A nanobody against a Lebetimonas CDC27 family protein

We start with a nanobody of 113 residues that lies against a mostly helical surface of its target, a CDC27 family protein from an unclassified Lebetimonas, possibly just one domain of it.

Target: MTLAKNYYKNGDYENALKWAKNANLQNKNKPESWIIVAKSLYKLNQKQKAIKILKIYYDYTKNKDILNIIERMKNGETF

Starting nanobody: DVQLQASGGGSVQAGGSLRLSCVASQNLSELDSVGWYRQVPGSQRERVALIFEELTYLAGSVEGRFTISRDNAKNSIYLQMNNLKPEDSAVYYCRALADTVYWGQGTQVTVSS

Folding the sequences together gives this model.
Amino acid sequence: MTLAKNYYKNGDYENALKWAKNANLQNKNKPESWIIVAKSLYKLNQKQKAIKILKIYYDYTKNKDILNIIERMKNGETF
Amino acid sequence: DVQLQASGGGSVQAGGSLRLSCVASQNLSELDSVGWYRQVPGSQRERVALIFEELTYLAGSVEGRFTISRDNAKNSIYLQMNNLKPEDSAVYYCRALADTVYWGQGTQVTVSS
């Protein structure tokens, strides 16, 4: 997960996306991979898909922190 | 409407394996996500596993022992359950998200010590 976060922080959203998906293969219980996938897609002008991914995760897990991220994306906030 | 048919439950000794199947009435590509819940009598349904495209979720209690997968050609979702424990005994439900939430009929899993 550290690699994907570093790529995201540095603005390399394509590699952040790739490595967040890879991190999900290794650890399936944590929200971080879903969040970085969604945030990377958001930065890559795929806002609707980013929101859909987070809505699916929220619907299943009821993780309340996800709702905040969804609302901020709907409002066009910068990440 | 999405109809879901779950199967593959049964009785097994601790340490054993089972594979649950869920067949959907529509192409899986038309669903947002598919997953598994389980329920012990007297308790609420518990999240077990979720799959959407390449992304998956597994409950912490089953991570490393269970694997969720899909086969779009067969409109099927699978839950491979290895190293089963008595606390895994429950009715397992397939769940899909599309325009709304759809539930399959449950399949009983019983793990004896």

Numbering is sequential along each chain, not by an antibody scheme. The binder's CDR2 makes most of the contact, covering the target's W34, I56 and Y60 and reaching several lysines, with help from CDR1, CDR3 and the framework. Every structure here is computed, and every verdict on binding is a prediction rather than a measurement. Substitutions are always in the binder, and each variant is compared with the template, the best design so far.

1. We begin with Y57N in CDR2, where the tyrosine rests on the target's N29, Y60 and T61. This sequence is predicted to bind more tightly and becomes the template. The asparagine hydrogen-bonds to the target's Y57, Y60 and K28 backbone, so a compact polar group probably fits here better than a ring.

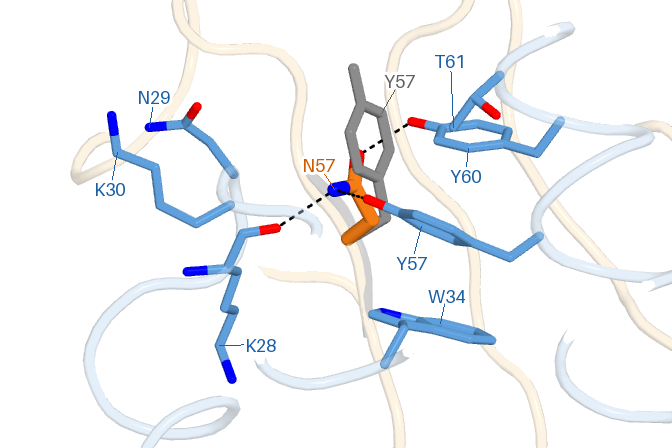
Y57N near the target's K28, Y57 and Y60, with the old side chain gray, the new one orange and target residues blue. These views use one predicted model apiece and draw its polar contacts as dashes; some don't hold up in repeat predictions, and the text doesn't count them.

2. Next is E54N+T56I+R95W+L97V. E54 and R95 form salt bridges with the target's K21 and D59, T56 makes backbone hydrogen bonds to its N24 and W34, and L97 touches its I56 and D59. The modelled hold is much weaker. Both salt bridges disappear, along with the bond to W34 and the contacts of position 97. Lost charge pairing is a plausible cause, though no substitution is isolated.

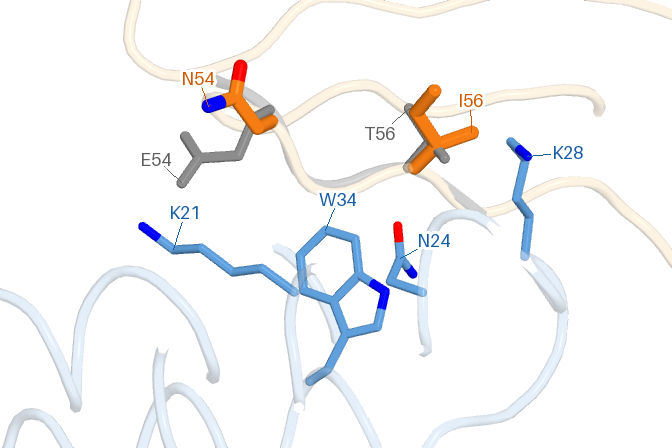
T56I and E54N beside the target's K21, N24 and W34.

3. Now L50F+N57R, both in CDR2. L50 sits on the target's W34, I56 and Y60, and N57 holds the hydrogen bonds we just saw. Against the template, the computed outcome is strongly negative for binding. No reliable pose emerges; two larger side chains may crowd this patch.

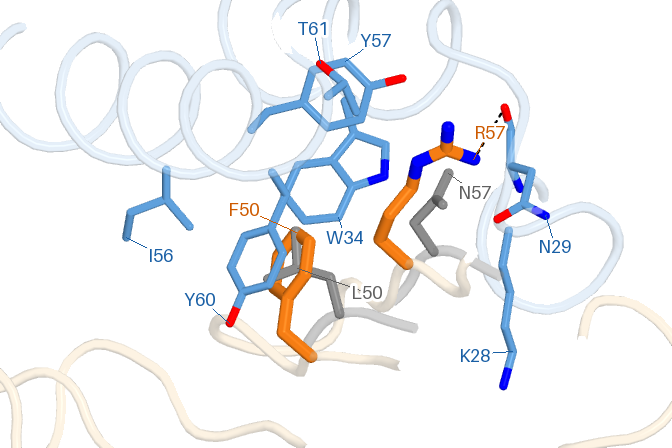
N57R and L50F near the target's W34, Y57 and Y60.

4. L50W changes only that leucine on the target's W34, I56 and Y60. The sequence is predicted to bind far more loosely. The model cannot place it with confidence, which suggests that being hydrophobic is not enough and shape matters too.

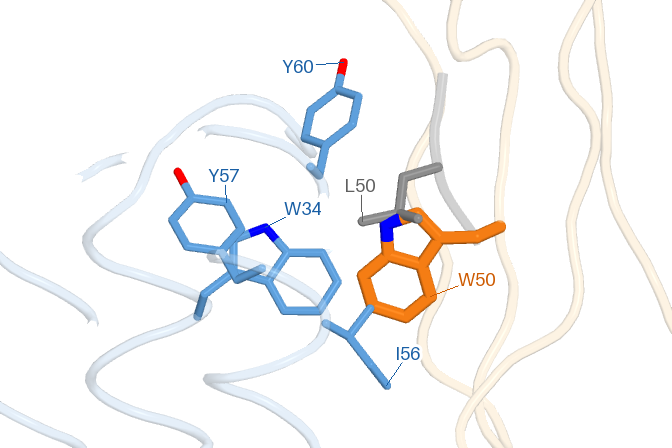
L50W with the target's W34, I56 and Y60.

5. E53T replaces the CDR2 glutamate that pairs with the target's K49. The predicted hold is much weaker. Threonine makes no lasting contact, and the binder's L55 and L97 slip off the target's I53 and I56. Short and neutral, it presumably cannot stand in for the salt bridge.

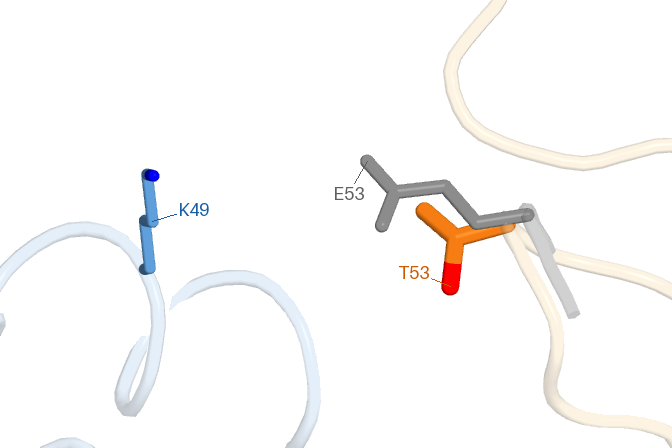
E53T and the target's K49.

6. L50S+N57E revisits the leucine on the target's hydrophobic patch and the asparagine bonded to its K28, Y57 and Y60. The computed effect on binding is sharply negative, with no trustworthy pose. Serine may leave the patch poorly covered, but the glutamate could contribute too.

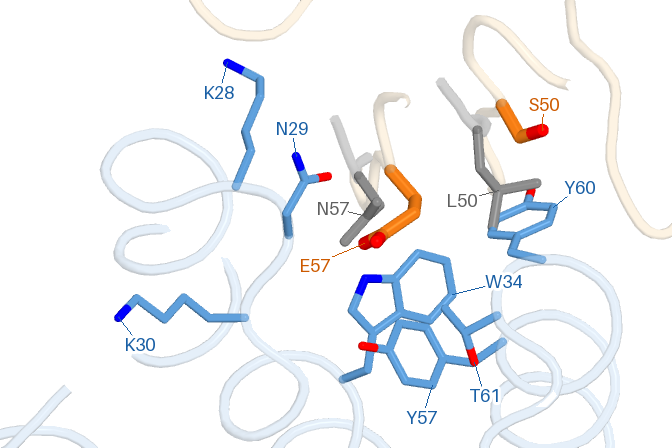
N57E and L50S near the target's K28, W34 and Y60.

7. L50R+R95I alters the same leucine and the CDR3 arginine paired with the target's D59. We get a prediction of far looser binding and no settled pose. Putting charge on a hydrophobic patch while removing it opposite an aspartate is likely unfavorable at both sites.

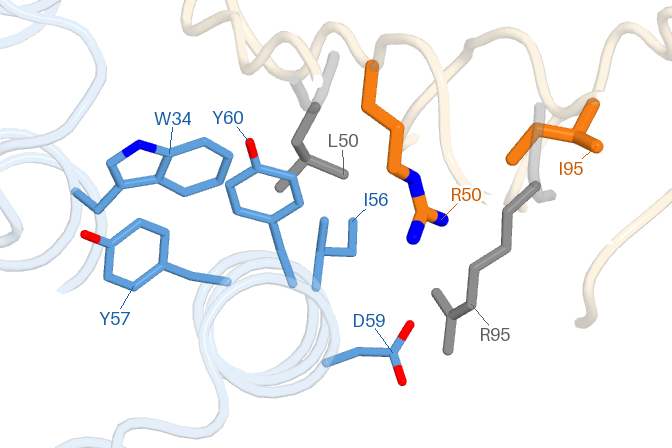
L50R and R95I near the target's W34, D59 and Y60.

8. In V34M+T56Q, the CDR1 valine has no steady target contact, while the threonine's backbone bonds to the target's N24 and W34. The modelled hold is stronger, and this becomes the template. Glutamine keeps those bonds and leans on the target's K28; methionine stays out of the interface. The extra packing may help, but isoleucine touched K28 too, and we cannot divide the credit.

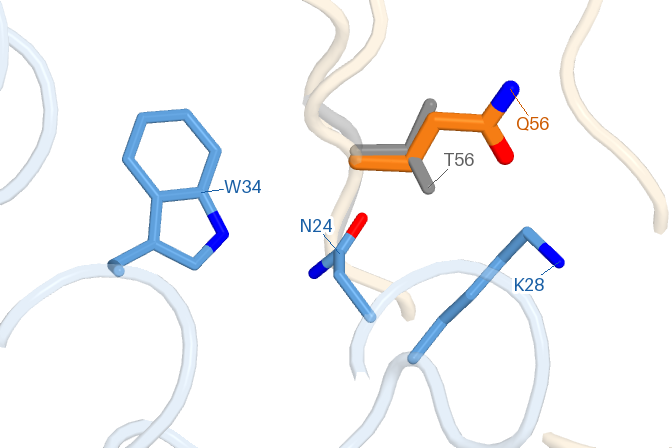
T56Q among the target's N24, K28 and W34.

9. Now E54D+Q56R+N57Y+T100G. The first three residues engage the target's K21, its N24, K28 and W34, and its K28, Y57 and Y60, respectively; T100 in CDR3 has no regular contact. The computed outcome is negative for binding. Aspartate and arginine preserve their predecessors' contacts, but tyrosine loses the asparagine's hydrogen bonds. Undoing the first substitution is the likeliest cost.

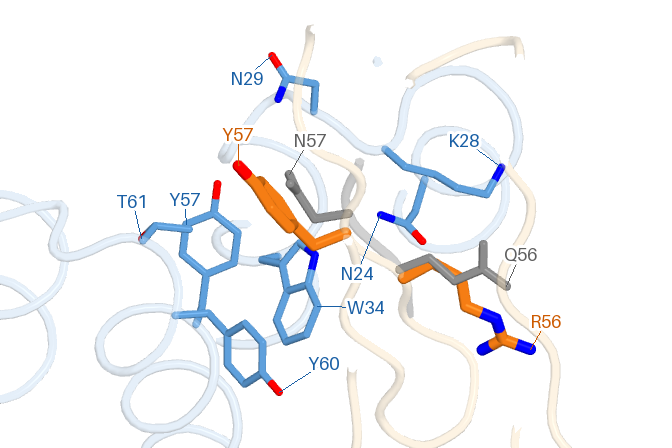
N57Y and Q56R near the target's K28, Y57 and T61.

10. L50D puts an acid in place of the leucine on the target's W34, I56 and Y60. This sequence is expected to bind far more loosely. Of those contacts only Y60 remains, and the binder's N57 loses its hydrogen bonds. A short, charged side chain seems a poor cover for this nonpolar surface.

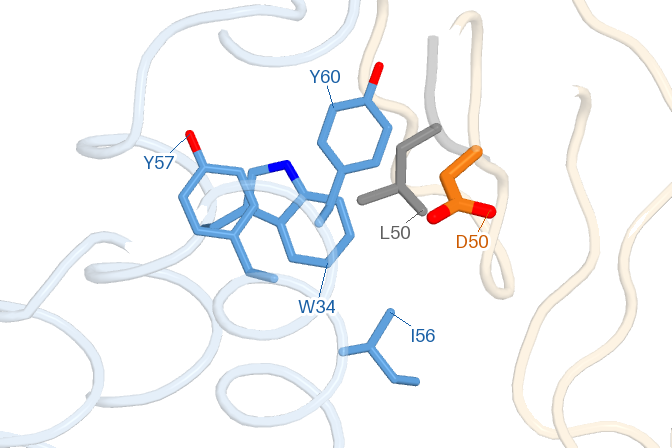
D50 from the L50D substitution, with the target's W34, I56 and Y60.

11. D32N+S33Y+E53R+L58I spans CDR1 and CDR2. D32 and E53 pair with the target's K52 and K49, S33 touches its I56, and L58 bonds backbone to backbone with its K28. The predicted hold is much weaker, and the pose is uncertain. Removing two acids and adding an arginine opposite lysines probably spoils the charge match.

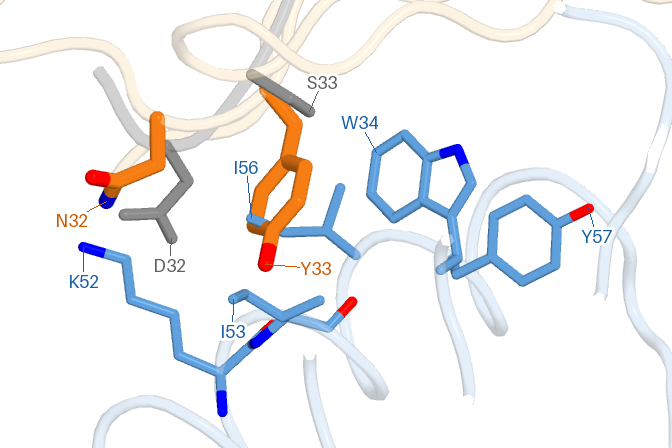
S33Y and D32N, laid onto the template's pose, near the target's K52 and I56.

12. F52Y+E54D+N57G+L58M stays within CDR2. F52 lies on the target's K52, I53 and I56, E54 pairs with its K21, and N57 and L58 both bond to its K28 backbone. The computed outcome is positive for binding, giving us a new template. Tyrosine keeps the ring's packing and adds a hydrogen bond to the target's K49, while aspartate preserves the salt bridge. Glycine only grazes the target, but backbone hydrogen bonds to its Y60 appear at the binder's V48 and M58. Perhaps glycine lets the loop settle closer, although the four substitutions share the result.

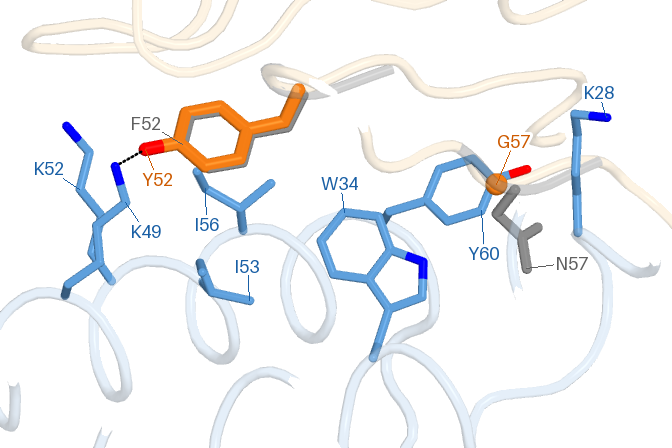
F52Y and N57G near the target's K49, I56 and Y60.

13. Q56D replaces the glutamine that rests on the target's K28 and bonds through its backbone to N24 and W34. The sequence is predicted to bind far more loosely. With no dependable pose, we have no contacts to explain why, but a nearby lysine apparently does not guarantee that an acid will fit.

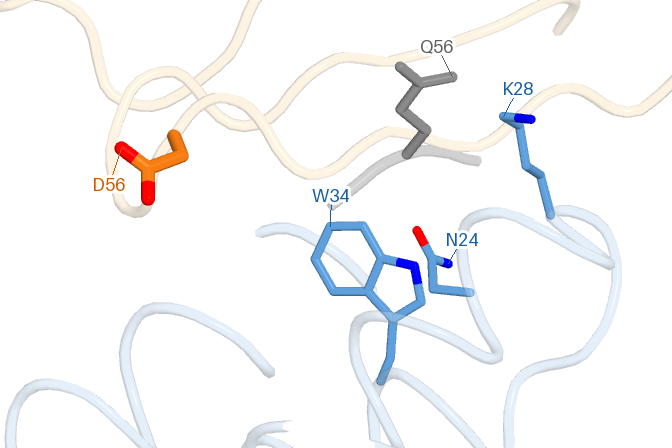
Q56D, laid onto the template's pose, beside the target's N24, K28 and W34.

14. L50Y+Y52V changes the two residues flanking the target's I56, of which Y52 also bonds to its K49. The modelled hold is weaker. Tyrosine at 50 touches the target's W34 and Y60 but not I56, and valine keeps hydrophobic contacts while losing K49 and K52. Moving the ring seemingly fails to reproduce the fit.

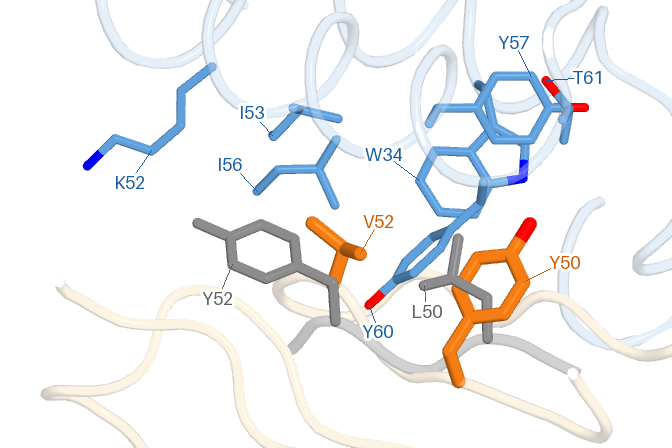
Y52V and L50Y near the target's W34, I56 and Y60.

15. Next, D32E+L50V+E53Y+G57I. The acids pair with the target's K52 and K49, the leucine covers its hydrophobic patch, and the glycine brushes its K28, W34 and Y60. The computed outcome is strongly negative for binding. The new tyrosine and isoleucine pack widely and E32 keeps its salt bridge, but the K49 pairing goes and valine reaches only the target's Y60. Added packing apparently cannot repay those losses.

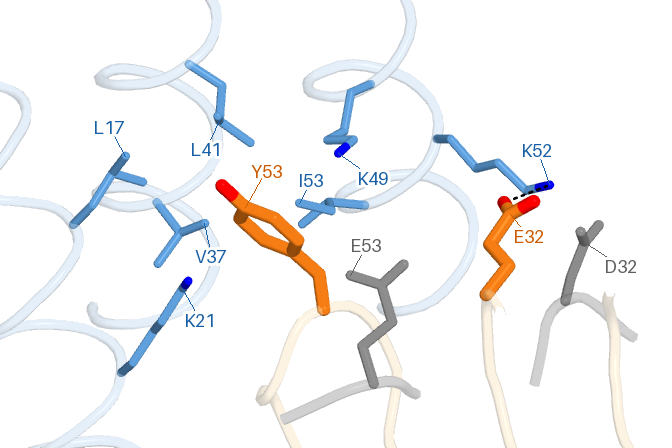
E53Y and D32E near the target's V37, K49 and K52.

16. Q56F+M58D changes two residues that lie on the target's K28 and make backbone hydrogen bonds across the interface. Predicted binding is far looser, and no convincing pose is found. Either substitution might disturb that stretch of backbone.

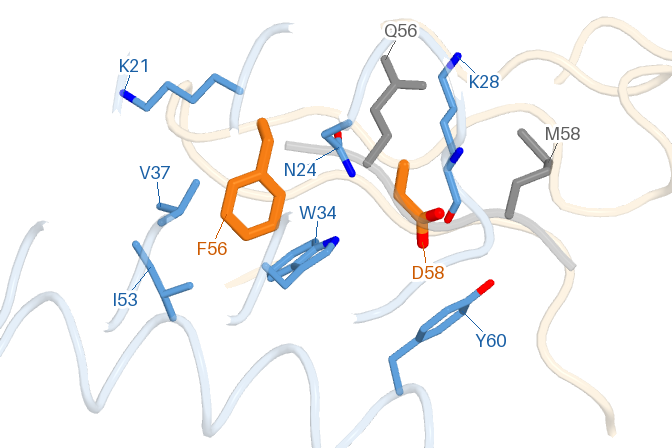
Q56F and M58D, laid onto the template's pose, near the target's N24, K28 and Y60.

17. M58Y alone replaces the methionine whose backbone bonds to the target's K28 and Y60. The modelled hold is much weaker. Tyrosine still touches K28, but those bonds are gone, and the binder's Q56 leaves K28. The ring probably pushes the backbone out of position.

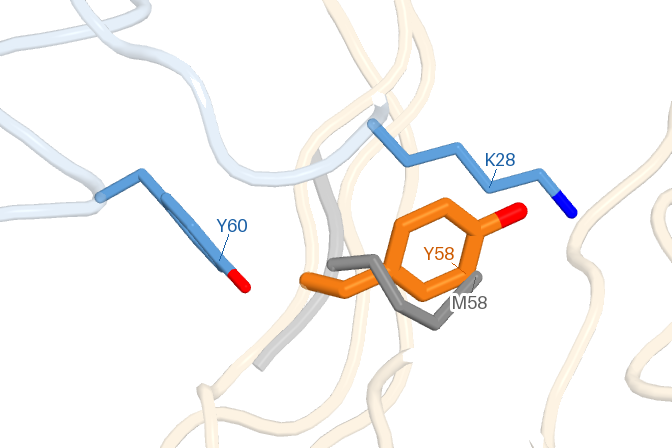
M58Y with the target's K28 and Y60.

18. D54G+L55F alters the aspartate paired with the target's K21 and the leucine on its N24, W34 and V37. The computed effect on binding is sharply negative. Phenylalanine still packs on W34 and V37, but the K21 salt bridge vanishes, as does that between the binder's E53 and the target's K49. Those lost charge pairs are a likely cause.

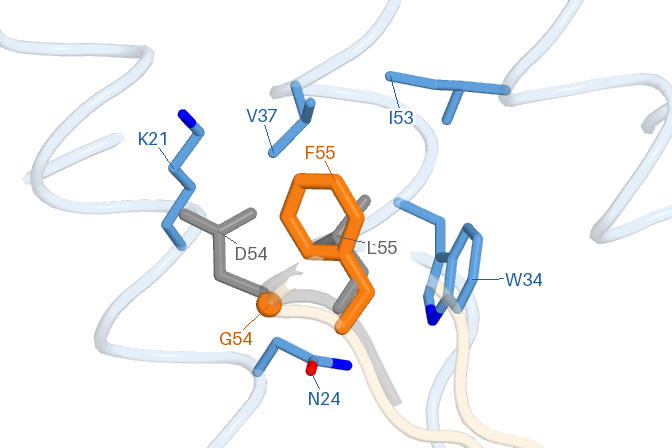
L55F and D54G near the target's K21, W34 and V37.

The best design overall is variant 12, carrying V34M+F52Y+E54D+T56Q+Y57G+L58M relative to the start. It is predicted to bind far better than the starting nanobody, with a confidently modelled interface.

Final sequence: DVQLQASGGGSVQAGGSLRLSCVASQNLSELDSMGWYRQVPGSQRERVALIYEDLQGMAGSVEGRFTISRDNAKNSIYLQMNNLKPEDSAVYYCRALADTVYWGQGTQVTVSS

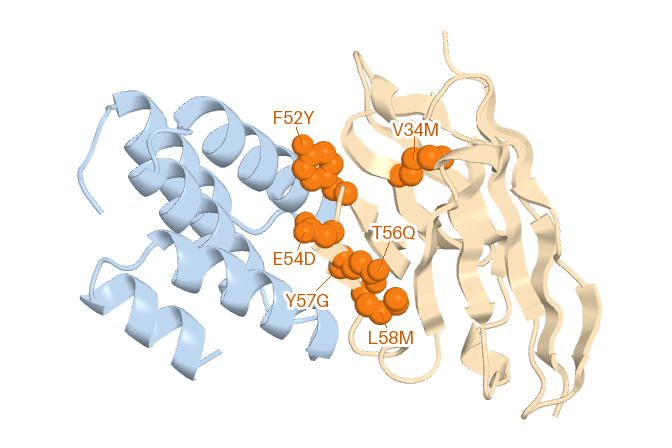
The final complex, with the target pale blue, the binder pale orange and side chains that differ from the start as orange spheres.

So what does this target want? The predictions favor a hydrophobic center ringed by charge pairs. The binder's L50 covers the target's W34, I56 and Y60, and every variant replacing it fares worse. L55 and a ring at 52, tyrosine in the best design, extend that cover. Around it, the models favor acids at binder positions 32, 53 and 54, facing the target's K52, K49 and K21, and arginine at 95, facing its D59; position 53 has the clearest evidence.

Along the target's N24 and K28, the predictions favor intact backbone hydrogen bonds, with glutamine at binder position 56, a small residue at 57, and methionine or leucine at 58. They argue against aspartate at 50 or 56, rings at 50, 57 or 58, and trading a salt bridge for more packing.